Side-chain substitutions in a minibinder against TsaE

A binder at this site on TsaE, a tRNA threonylcarbamoyladenosine biosynthesis protein from a Bacteroidota bacterium, has to satisfy two kinds of chemistry. An exposed strand offers backbone groups for hydrogen bonding, while the neighboring helix mixes nonpolar side chains with polar and charged ones. Covering the former without stranding the latter away from water is the problem posed to this 65-residue minibinder.

Target sequence: MVFKVVDLEQSFPLMMDYLLSQDQQKNIYLLKGDLGSGKTTFVKEFVQYLGGEGVHVDSPTFSIVNTYDFTGKIIHHFDLYRLESLEEIEDIGFMEYIDSGNTCFIEWPEKIAEFLPIERVVHIGITVSLNECREYSFS

Starting binder sequence: QPVLRVYVIVDGEEFTIEIGPDSVRIFVDDELIDEINYADYEDPVINVTLRHNGNEITLPVRKPQ

Structure prediction before any mutation:
């Protein structure tokens, strides 16, 4: 499923409703896209859509993980770009976050993707075109 | 009456979805292939089906206010 989006503000609700209509077990979101493609923006829009309008969503590039706690929801937001090995990923307690059952967004998931529970995983690809259009793939 | 237009690709086929004040219209190659009238539904959310080569994708659409 691919959405071609010209007006992000008007199109996000439709994409969020699609994403949230999937199997309830689907709650690990693997974000793939080049630097500046809109991975962190997607997490921000998701949090806002769930009622987190006052929640500050930033890139976890240096913190490795940010946790958002709002309206009875907990979301763990990872950026694994700076981690070089599975040992480093294990050292931050990554699997404890996964095993919590809470929603997880994972930027740069390539090193860990194959070890995740497949029944919970949604692959989200973000591509930016020269006309400022974005394509969002969900698989 | 504003129309929201979204482009959705399913198995390489591009659908145009127009969400209007009275209906959702679905196009392939500028040809209307389906129209879902809000008057046929009481719920604020309708399930729109996009069909391609025996596959189908369901998209929940909120009626505009």
């Amino acid at each position: 499923m691919v959405f071609k989006v010209v007006d992000l503000e008007q199109s996000f609700p439709l994409m969020m409703d699609y994403l949230l209509s999937q199997d309830q077990q689907k709650n690990i979101y693997l974000l793939k896209g080049d630097l500046g493609s809109g991975k962190t923006t997607f997490v921000k829009e998701f949090v806002q859509y769930l009622g987190g309008e006052g929640v500050h969503v930033d890139s976890p590039t240096f913190s490795i993980v940010n946790t958002y706690d709002f309206t009875g929801k907990i979301i763990h937001h990872f950026d694994l770009y700076r981690l070089e090995s599975l040992e480093e990923i294990e050292d931050i307690g990554f699997m404890e976050y996964i095993d919590s059952g809470n929603t997880c967004f994972i930027e740069w998931p390539e090193k860990i993707a194959e070890f995740l529970p497949i029944e919970r995983v949604v692959h989200i690809g973000i591509t930016v075109s020269l006309n400022e259009c974005r394509e969002y793939s969900f698989s | 009456q504003p129309v929201l237009r979204v482009y959705v690709i399913v198995d390489g086929e591009e659908f145009t979805i127009e969400i209007g004040p009275d209906s959702v219209r679905i196009f392939v190659d500028d040809e209307l292939i389906d129209e879902i009238n809000y008057a046929d539904y009481e719920d604020p959310v309708i399930n729109v089906t996009l069909r391609h080569n025996g596959n189908e994708i369901t998209l929940p659409v909120r009626k505009p206010q």

All structures and binding outcomes here are predictions, and none has been measured.

In the starting model, the binder's first strand pairs with the target's, with backbone hydrogen bonds from binder Tyr7 to target Lys4 and from binder Ile9 to target Val2. Binder Leu4, Val6 and Val8 meet target Gln10, Leu14 and the Met1/Phe3 pair, respectively. Binder Ile57, Leu59 and Pro60, on the sixth strand, cover a patch running from target Met1 to the helix. Salt bridges join binder Glu14 to target Lys4 and binder Arg62 to target Asp17. Each design makes one substitution in the template, which is the best design up to that point.

For the design changing binder proline 60 to leucine, the predicted verdict is a greatly impaired binder. Pro60 rests against Asp17, Tyr18 and Ser21 of the target helix, whereas the leucine design has no reliable placement on the target. Proline is compact and restricts its own backbone, and leucine may forfeit either advantage.

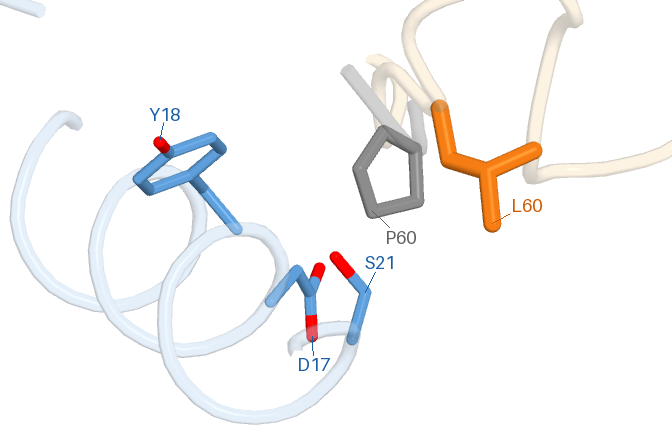
Proline 60 to leucine beside target Asp17, Tyr18 and Ser21, with the old side chain gray, the new one orange and target residues blue. Throughout, dashed lines are the polar contacts of just the one model drawn; some don't hold up in repeat predictions, and the text doesn't count them.

After binder valine 8 is changed to tyrosine, the binder is expected to hold the target far more loosely than the template does. Val8, on the pairing strand, sits against target Met1 and Phe3. With tyrosine the complex cannot be modelled convincingly, which suggests that a large ring with a polar tip does not fit this nonpolar space.

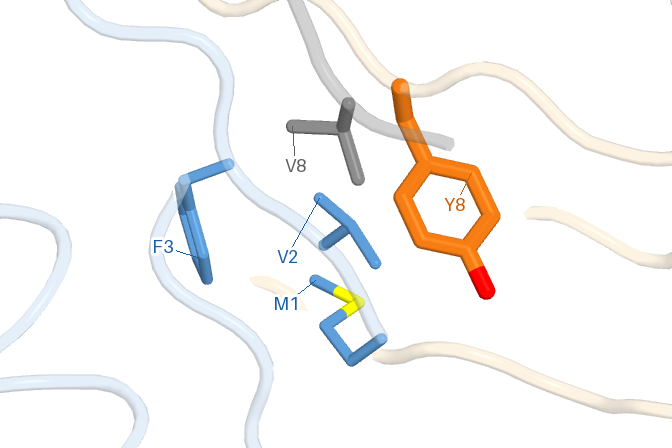
Valine 8 to tyrosine, laid onto the template's pose, with target Met1, Val2 and Phe3.

Changing binder leucine 59 to isoleucine leaves predicted binding about as it is. The new side chain keeps target Phe3 and Leu14 but trades Tyr18 for Met1. This hydrophobic patch apparently accepts either branching pattern. With no gain, the template retains leucine.

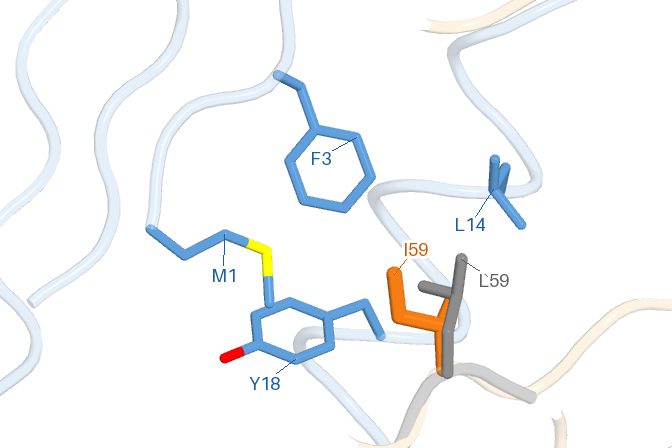
Leucine 59 to isoleucine among target Met1, Phe3, Leu14 and Tyr18.

With binder leucine 59 changed to aspartate, the modelled interface becomes much weaker. The contacts with target Phe3, Leu14 and Tyr18 give way to an uncertain binding arrangement. Since isoleucine is tolerated, the likely cause is the cost of stripping water from a carboxylate among nonpolar groups, perhaps compounded by the nearby target Asp17.

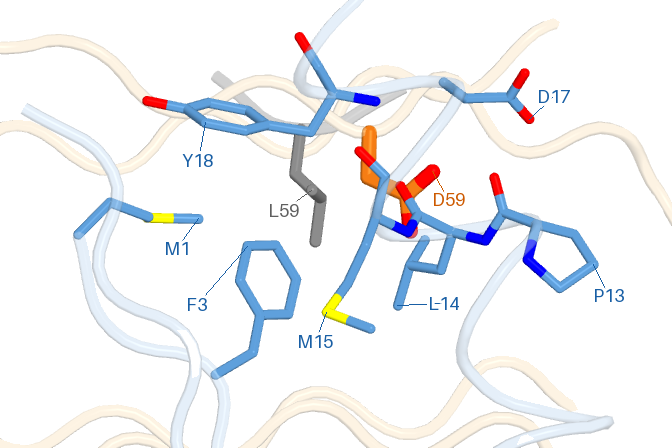
Leucine 59 to aspartate, laid onto the template's pose, with target residues including Phe3, Leu14, Asp17 and Tyr18.

Introducing binder arginine 62 to asparagine into the template greatly loosens its predicted grip. Arg62 forms the salt bridge with target Asp17, and the asparagine design yields no dependable complex. A short, neutral amide has neither the reach nor the charge of arginine, so this ion pair probably helps anchor the sixth strand.

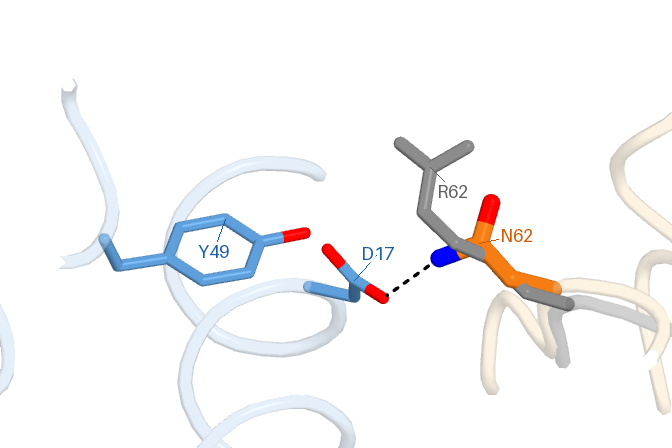
Arginine 62 to asparagine with target Asp17 and Tyr49.

Binder tyrosine 7 to leucine gives a binder predicted to be about equivalent. The backbone hydrogen bond to target Lys4 survives, the packing against that lysine disappears, and binder Ile19 comes into contact with target Leu14. An aromatic ring thus seems dispensable here, although the template keeps it.

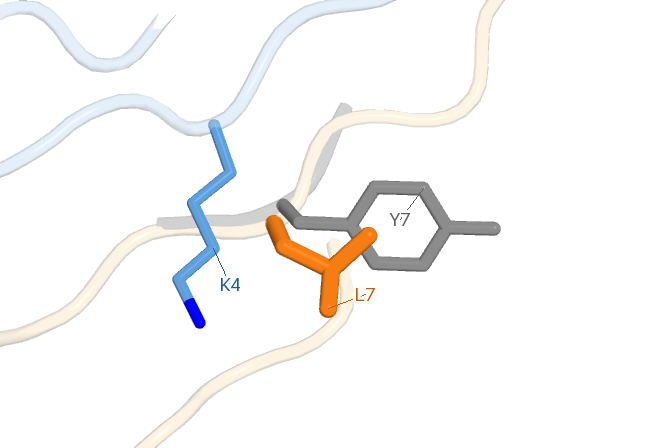
Tyrosine 7 to leucine beside target Lys4.

Once binder proline 60 becomes tryptophan, the computed hold on the target is looser than the template's. Trp60 touches target Asp17 and Ser21 but loses Tyr18. New contacts elsewhere do not compensate: binder Val6 meets target Val5, binder Val10 meets target Met1, and binder Arg62 hydrogen-bonds to target Tyr49. The bulky indole may be unable to nestle against the helix as proline does.

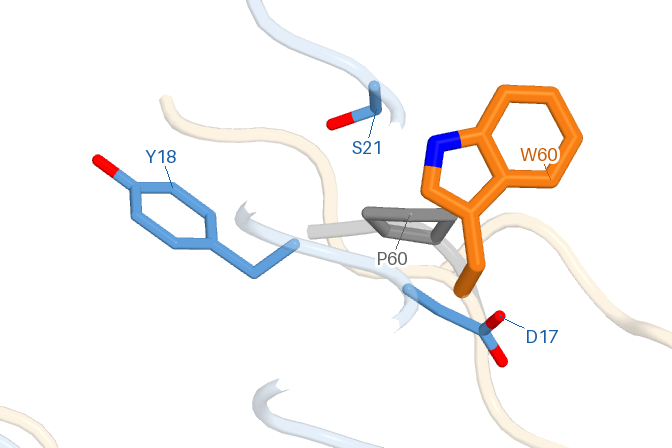
Proline 60 to tryptophan with target Asp17, Tyr18 and Ser21.

The expected effect of binder proline 60 to arginine is to weaken binding. Arg60 only grazes target Leu14 and Asp17, giving up proline's contacts with Tyr18 and Ser21. Although a positive charge might seem suited to the aspartate, no salt bridge from the new residue appears. Shape or backbone restraint seems to matter more than charge at this position.

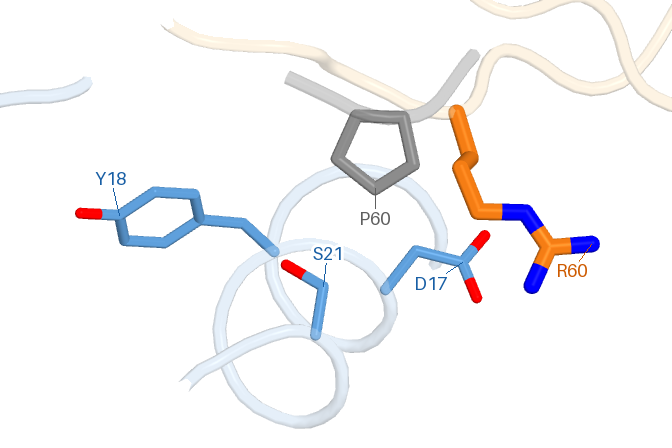
Proline 60 to arginine with target Asp17, Tyr18 and Ser21.

Under the substitution of binder valine 3 to leucine, the interface is predicted to become stronger. Val3, on the first strand, has no consistent contact with the target, and Leu3 merely brushes target Gln10. Elsewhere, binder Ile57 gains contact with target Tyr18. So little direct contact suggests an indirect effect, perhaps on how the sheet settles. The design with Leu3 becomes the template.

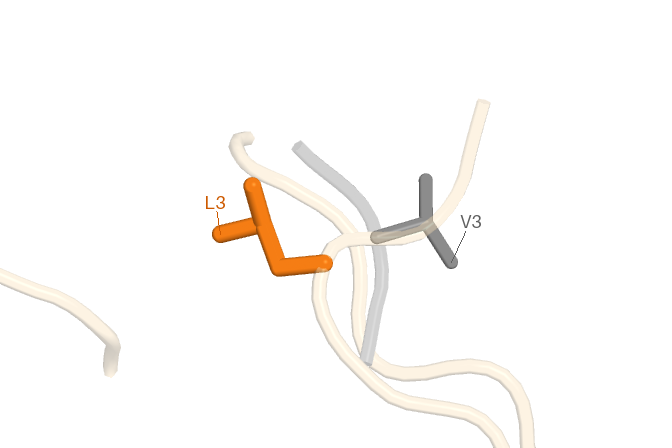
Valine 3 to leucine, with no target residue near enough to draw.

Placing binder valine 8 to isoleucine in this template leaves its modelled grip essentially unchanged. Ile8 meets target Met1 and Phe3 just as valine does. Together with the tyrosine result, this implies room for an extra methylene but not for a phenol ring. Val8 stays.

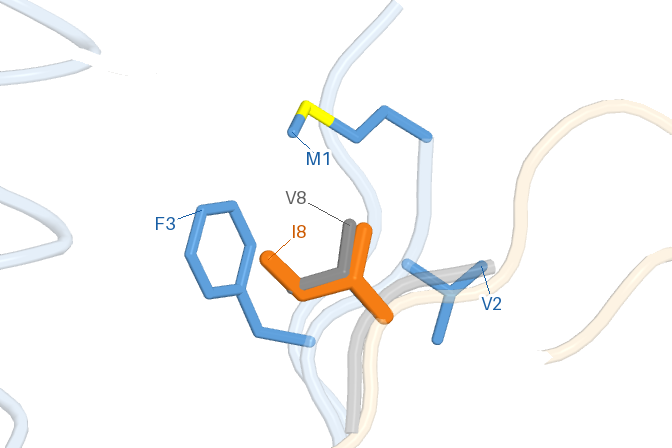
Valine 8 to isoleucine with target Met1, Val2 and Phe3.

The design with binder valine 6 changed to isoleucine is predicted to be an impaired binder. Ile6 keeps valine's contact with target Leu14 and also reaches target Phe3, while binder Ile57 loses target Tyr18. The added bulk may push the two surfaces slightly out of fit, so a new hydrophobic contact need not be a benefit.

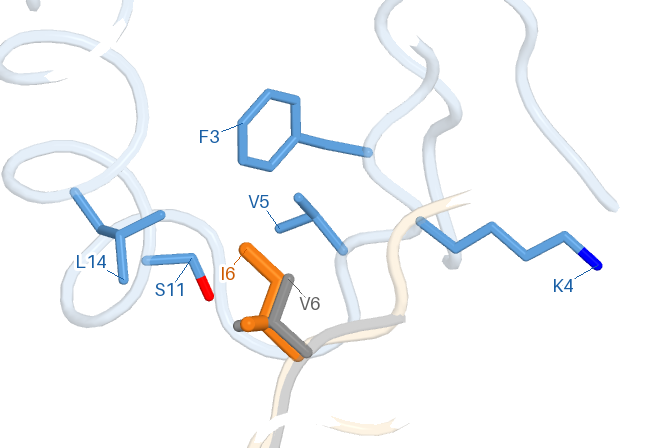
Valine 6 to isoleucine with target Phe3, Lys4, Val5, Ser11 and Leu14.

After binder tyrosine 7 is cut back to alanine, the binder is predicted to hold more loosely than the template. Ala7 retains both the backbone hydrogen bond and contact with target Lys4, and binder Leu4 gains target Ser11, so the contacts do not explain the decline. Given that leucine is tolerated, alanine's small surface or lower preference for strands may be responsible.

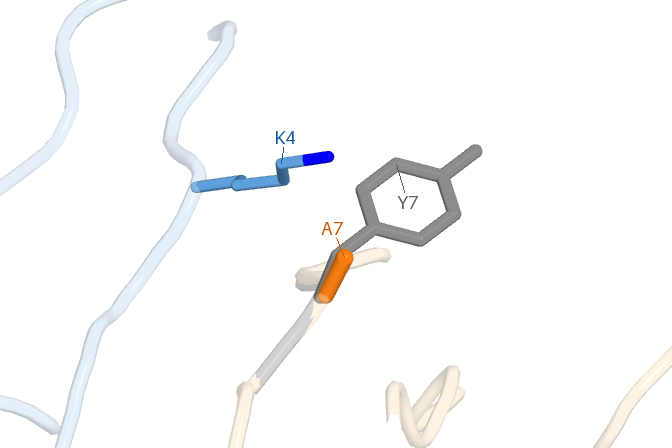
Tyrosine 7 to alanine beside target Lys4.

Shortening binder isoleucine 9 to valine makes little difference to computed binding. Val9 keeps the backbone hydrogen bond to target Val2 and the contact with target Lys4, but no longer packs against Val2. Binder Ile57 again loses target Tyr18, so that contact alone is unlikely to decide an outcome. Strand pairing may be the main role of position 9, and isoleucine is retained.

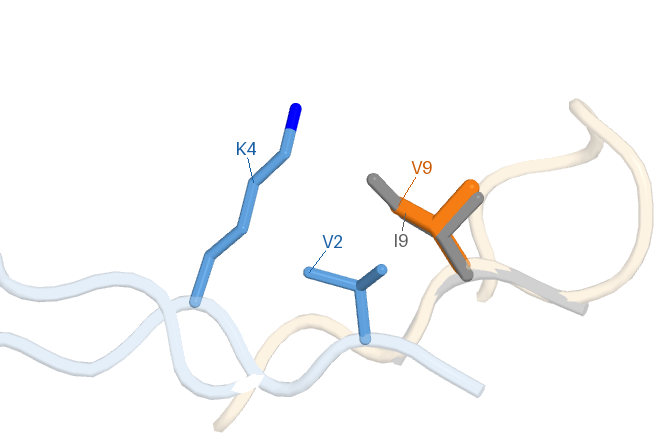
Isoleucine 9 to valine with target Val2 and Lys4.

With binder isoleucine 57 changed to leucine, the predicted interface becomes stronger. Both side chains lie against target Met1 and Tyr18, and the only change in partners is that binder Val8 loses target Met1. Leucine branches one carbon farther from the backbone and may fit the same neighbors more comfortably, though the contacts do not establish this. Leu57 joins Leu3 in the template.

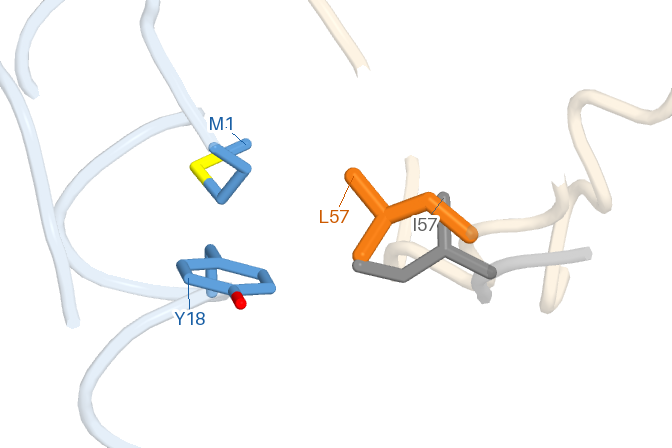
Isoleucine 57 to leucine with target Met1 and Tyr18.

Applying binder valine 6 to isoleucine to the updated template greatly loosens its expected grip. Ile6 still touches target Leu14, and its added partner this time is target Ser11 rather than Phe3. The decline in both backgrounds supports the inference that the space over Leu14 suits valine and is crowded by anything longer.

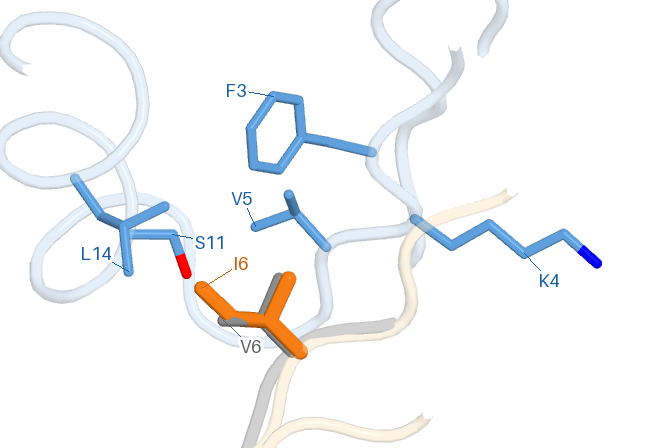
Valine 6 to isoleucine in the Leu57 template, with target Phe3, Lys4, Val5, Ser11 and Leu14.

For binder isoleucine 17 to valine, the prediction is an improved binder. Neither side chain, on the second strand, makes lasting contact with the target. Elsewhere, binder Val6 gains target Val5 and binder Ile19 gains target Leu14, while binder Pro60 loses target Ser21. The smaller residue may let the binder's own side chains repack and present a better-fitting face. Val17 is carried into the template.

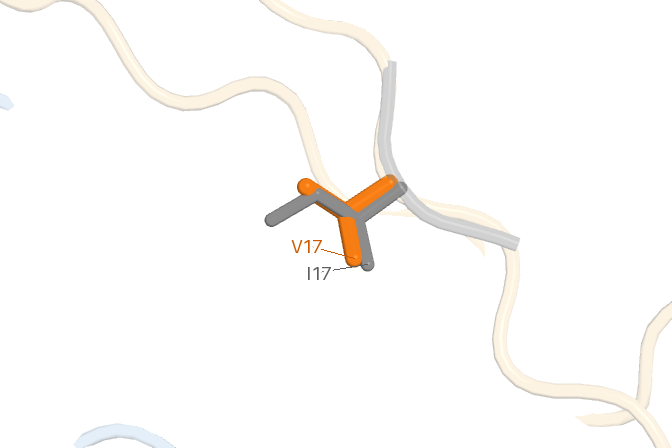
Isoleucine 17 to valine, with no target residue within drawing distance.

After binder asparagine 53 is changed to aspartate, the modelled hold is about as tight as the template's. This loop position has no regular target partner in either form. Unlike aspartate at position 59, the new charge probably remains in water at little cost. The template keeps Asn53.

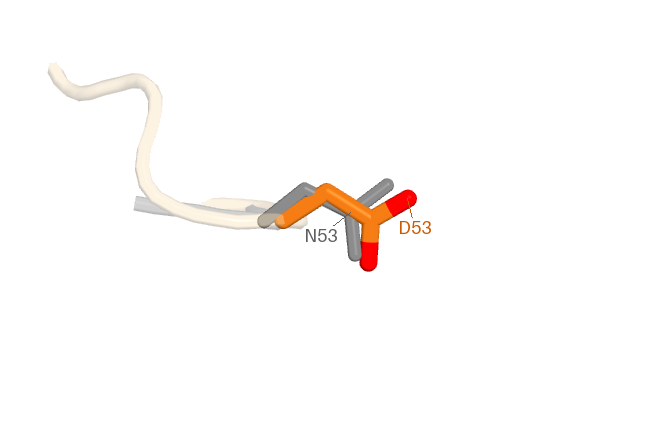
Asparagine 53 to aspartate, with no target residue close enough to show.

Converting binder serine 23 to alanine leaves predicted binding much as it is. The residue lies on the third strand and does not engage the target with or without its hydroxyl. Binder Val6 exchanges target Val5 for target Phe3, apparently without consequence, and Ser23 is kept.

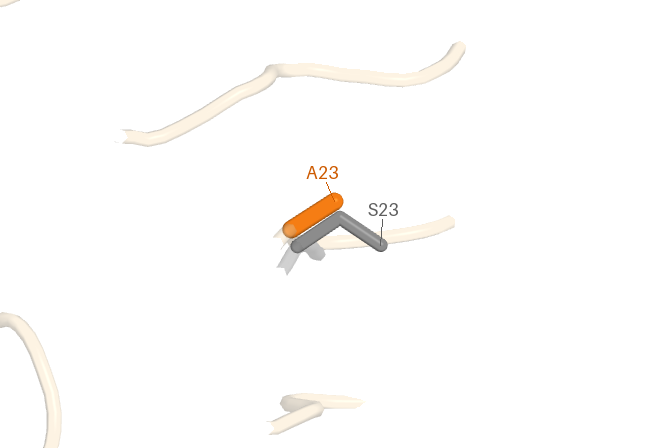
Serine 23 to alanine, with no target residue near enough to draw.

When binder proline 60 to leucine is made in the present template, the computed interface becomes much weaker. Leu60 keeps target Asp17 but loses Tyr18. Binder Leu59 also loses target Tyr18, and binder Ile19 loses target Leu14, despite a new hydrogen bond from binder Arg62 to target Tyr49. The spread of these losses suggests that proline helps seat the surrounding surface against the helix.

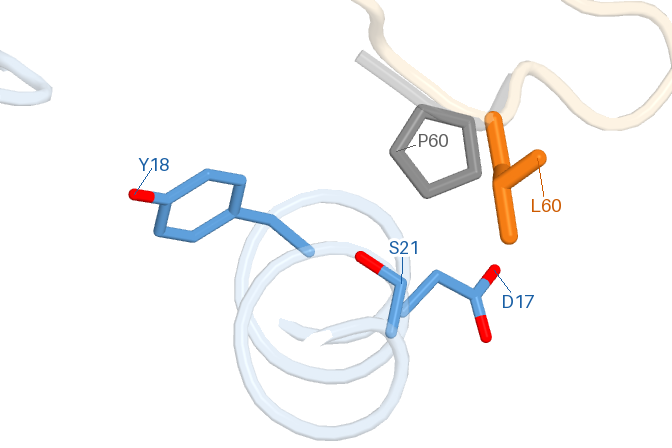
Proline 60 to leucine in the Val17 template, with target Asp17, Tyr18 and Ser21.

The best design overall carries valine 3 to leucine, isoleucine 57 to leucine and isoleucine 17 to valine. It is predicted to bind far better than the starting binder, and its interface is modelled with confidence.

Final binder sequence: QPLLRVYVIVDGEEFTVEIGPDSVRIFVDDELIDEINYADYEDPVINVTLRHNGNELTLPVRKPQ

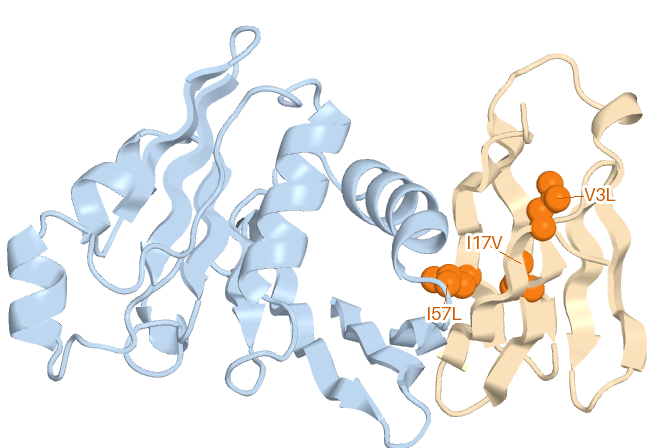
The whole final complex, with the target pale blue, the binder pale orange and the side chains that differ from the start as orange spheres.

For this target, the predictions favor a binder strand that pairs with target Val2 and Lys4 through the backbone of positions 9 and 7. Position 9 accepts isoleucine or valine, and position 7 accepts tyrosine or leucine more readily than alanine. Beside them, the models prefer closely sized aliphatic side chains: valine at 6 over target Leu14, and valine or isoleucine at 8 against target Phe3. Binder Leu4 against target Gln10, binder Ile19 against target Leu14 and the salt bridge from binder Glu14 to target Lys4 complete this side, though none is tested by substitution.

On the sixth strand, the predictions favor leucine at 57 against target Met1 and Tyr18, leucine or isoleucine at 59 over target Phe3 and Leu14, proline at 60 against target Asp17 and Tyr18, and arginine at 62 to pair with Asp17. They also favor binder Leu3 and Val17, which probably act indirectly. They disfavor extra bulk at 6, tyrosine at 8, a negative charge at 59, a short neutral residue at 62, and every replacement tried for binder Pro60.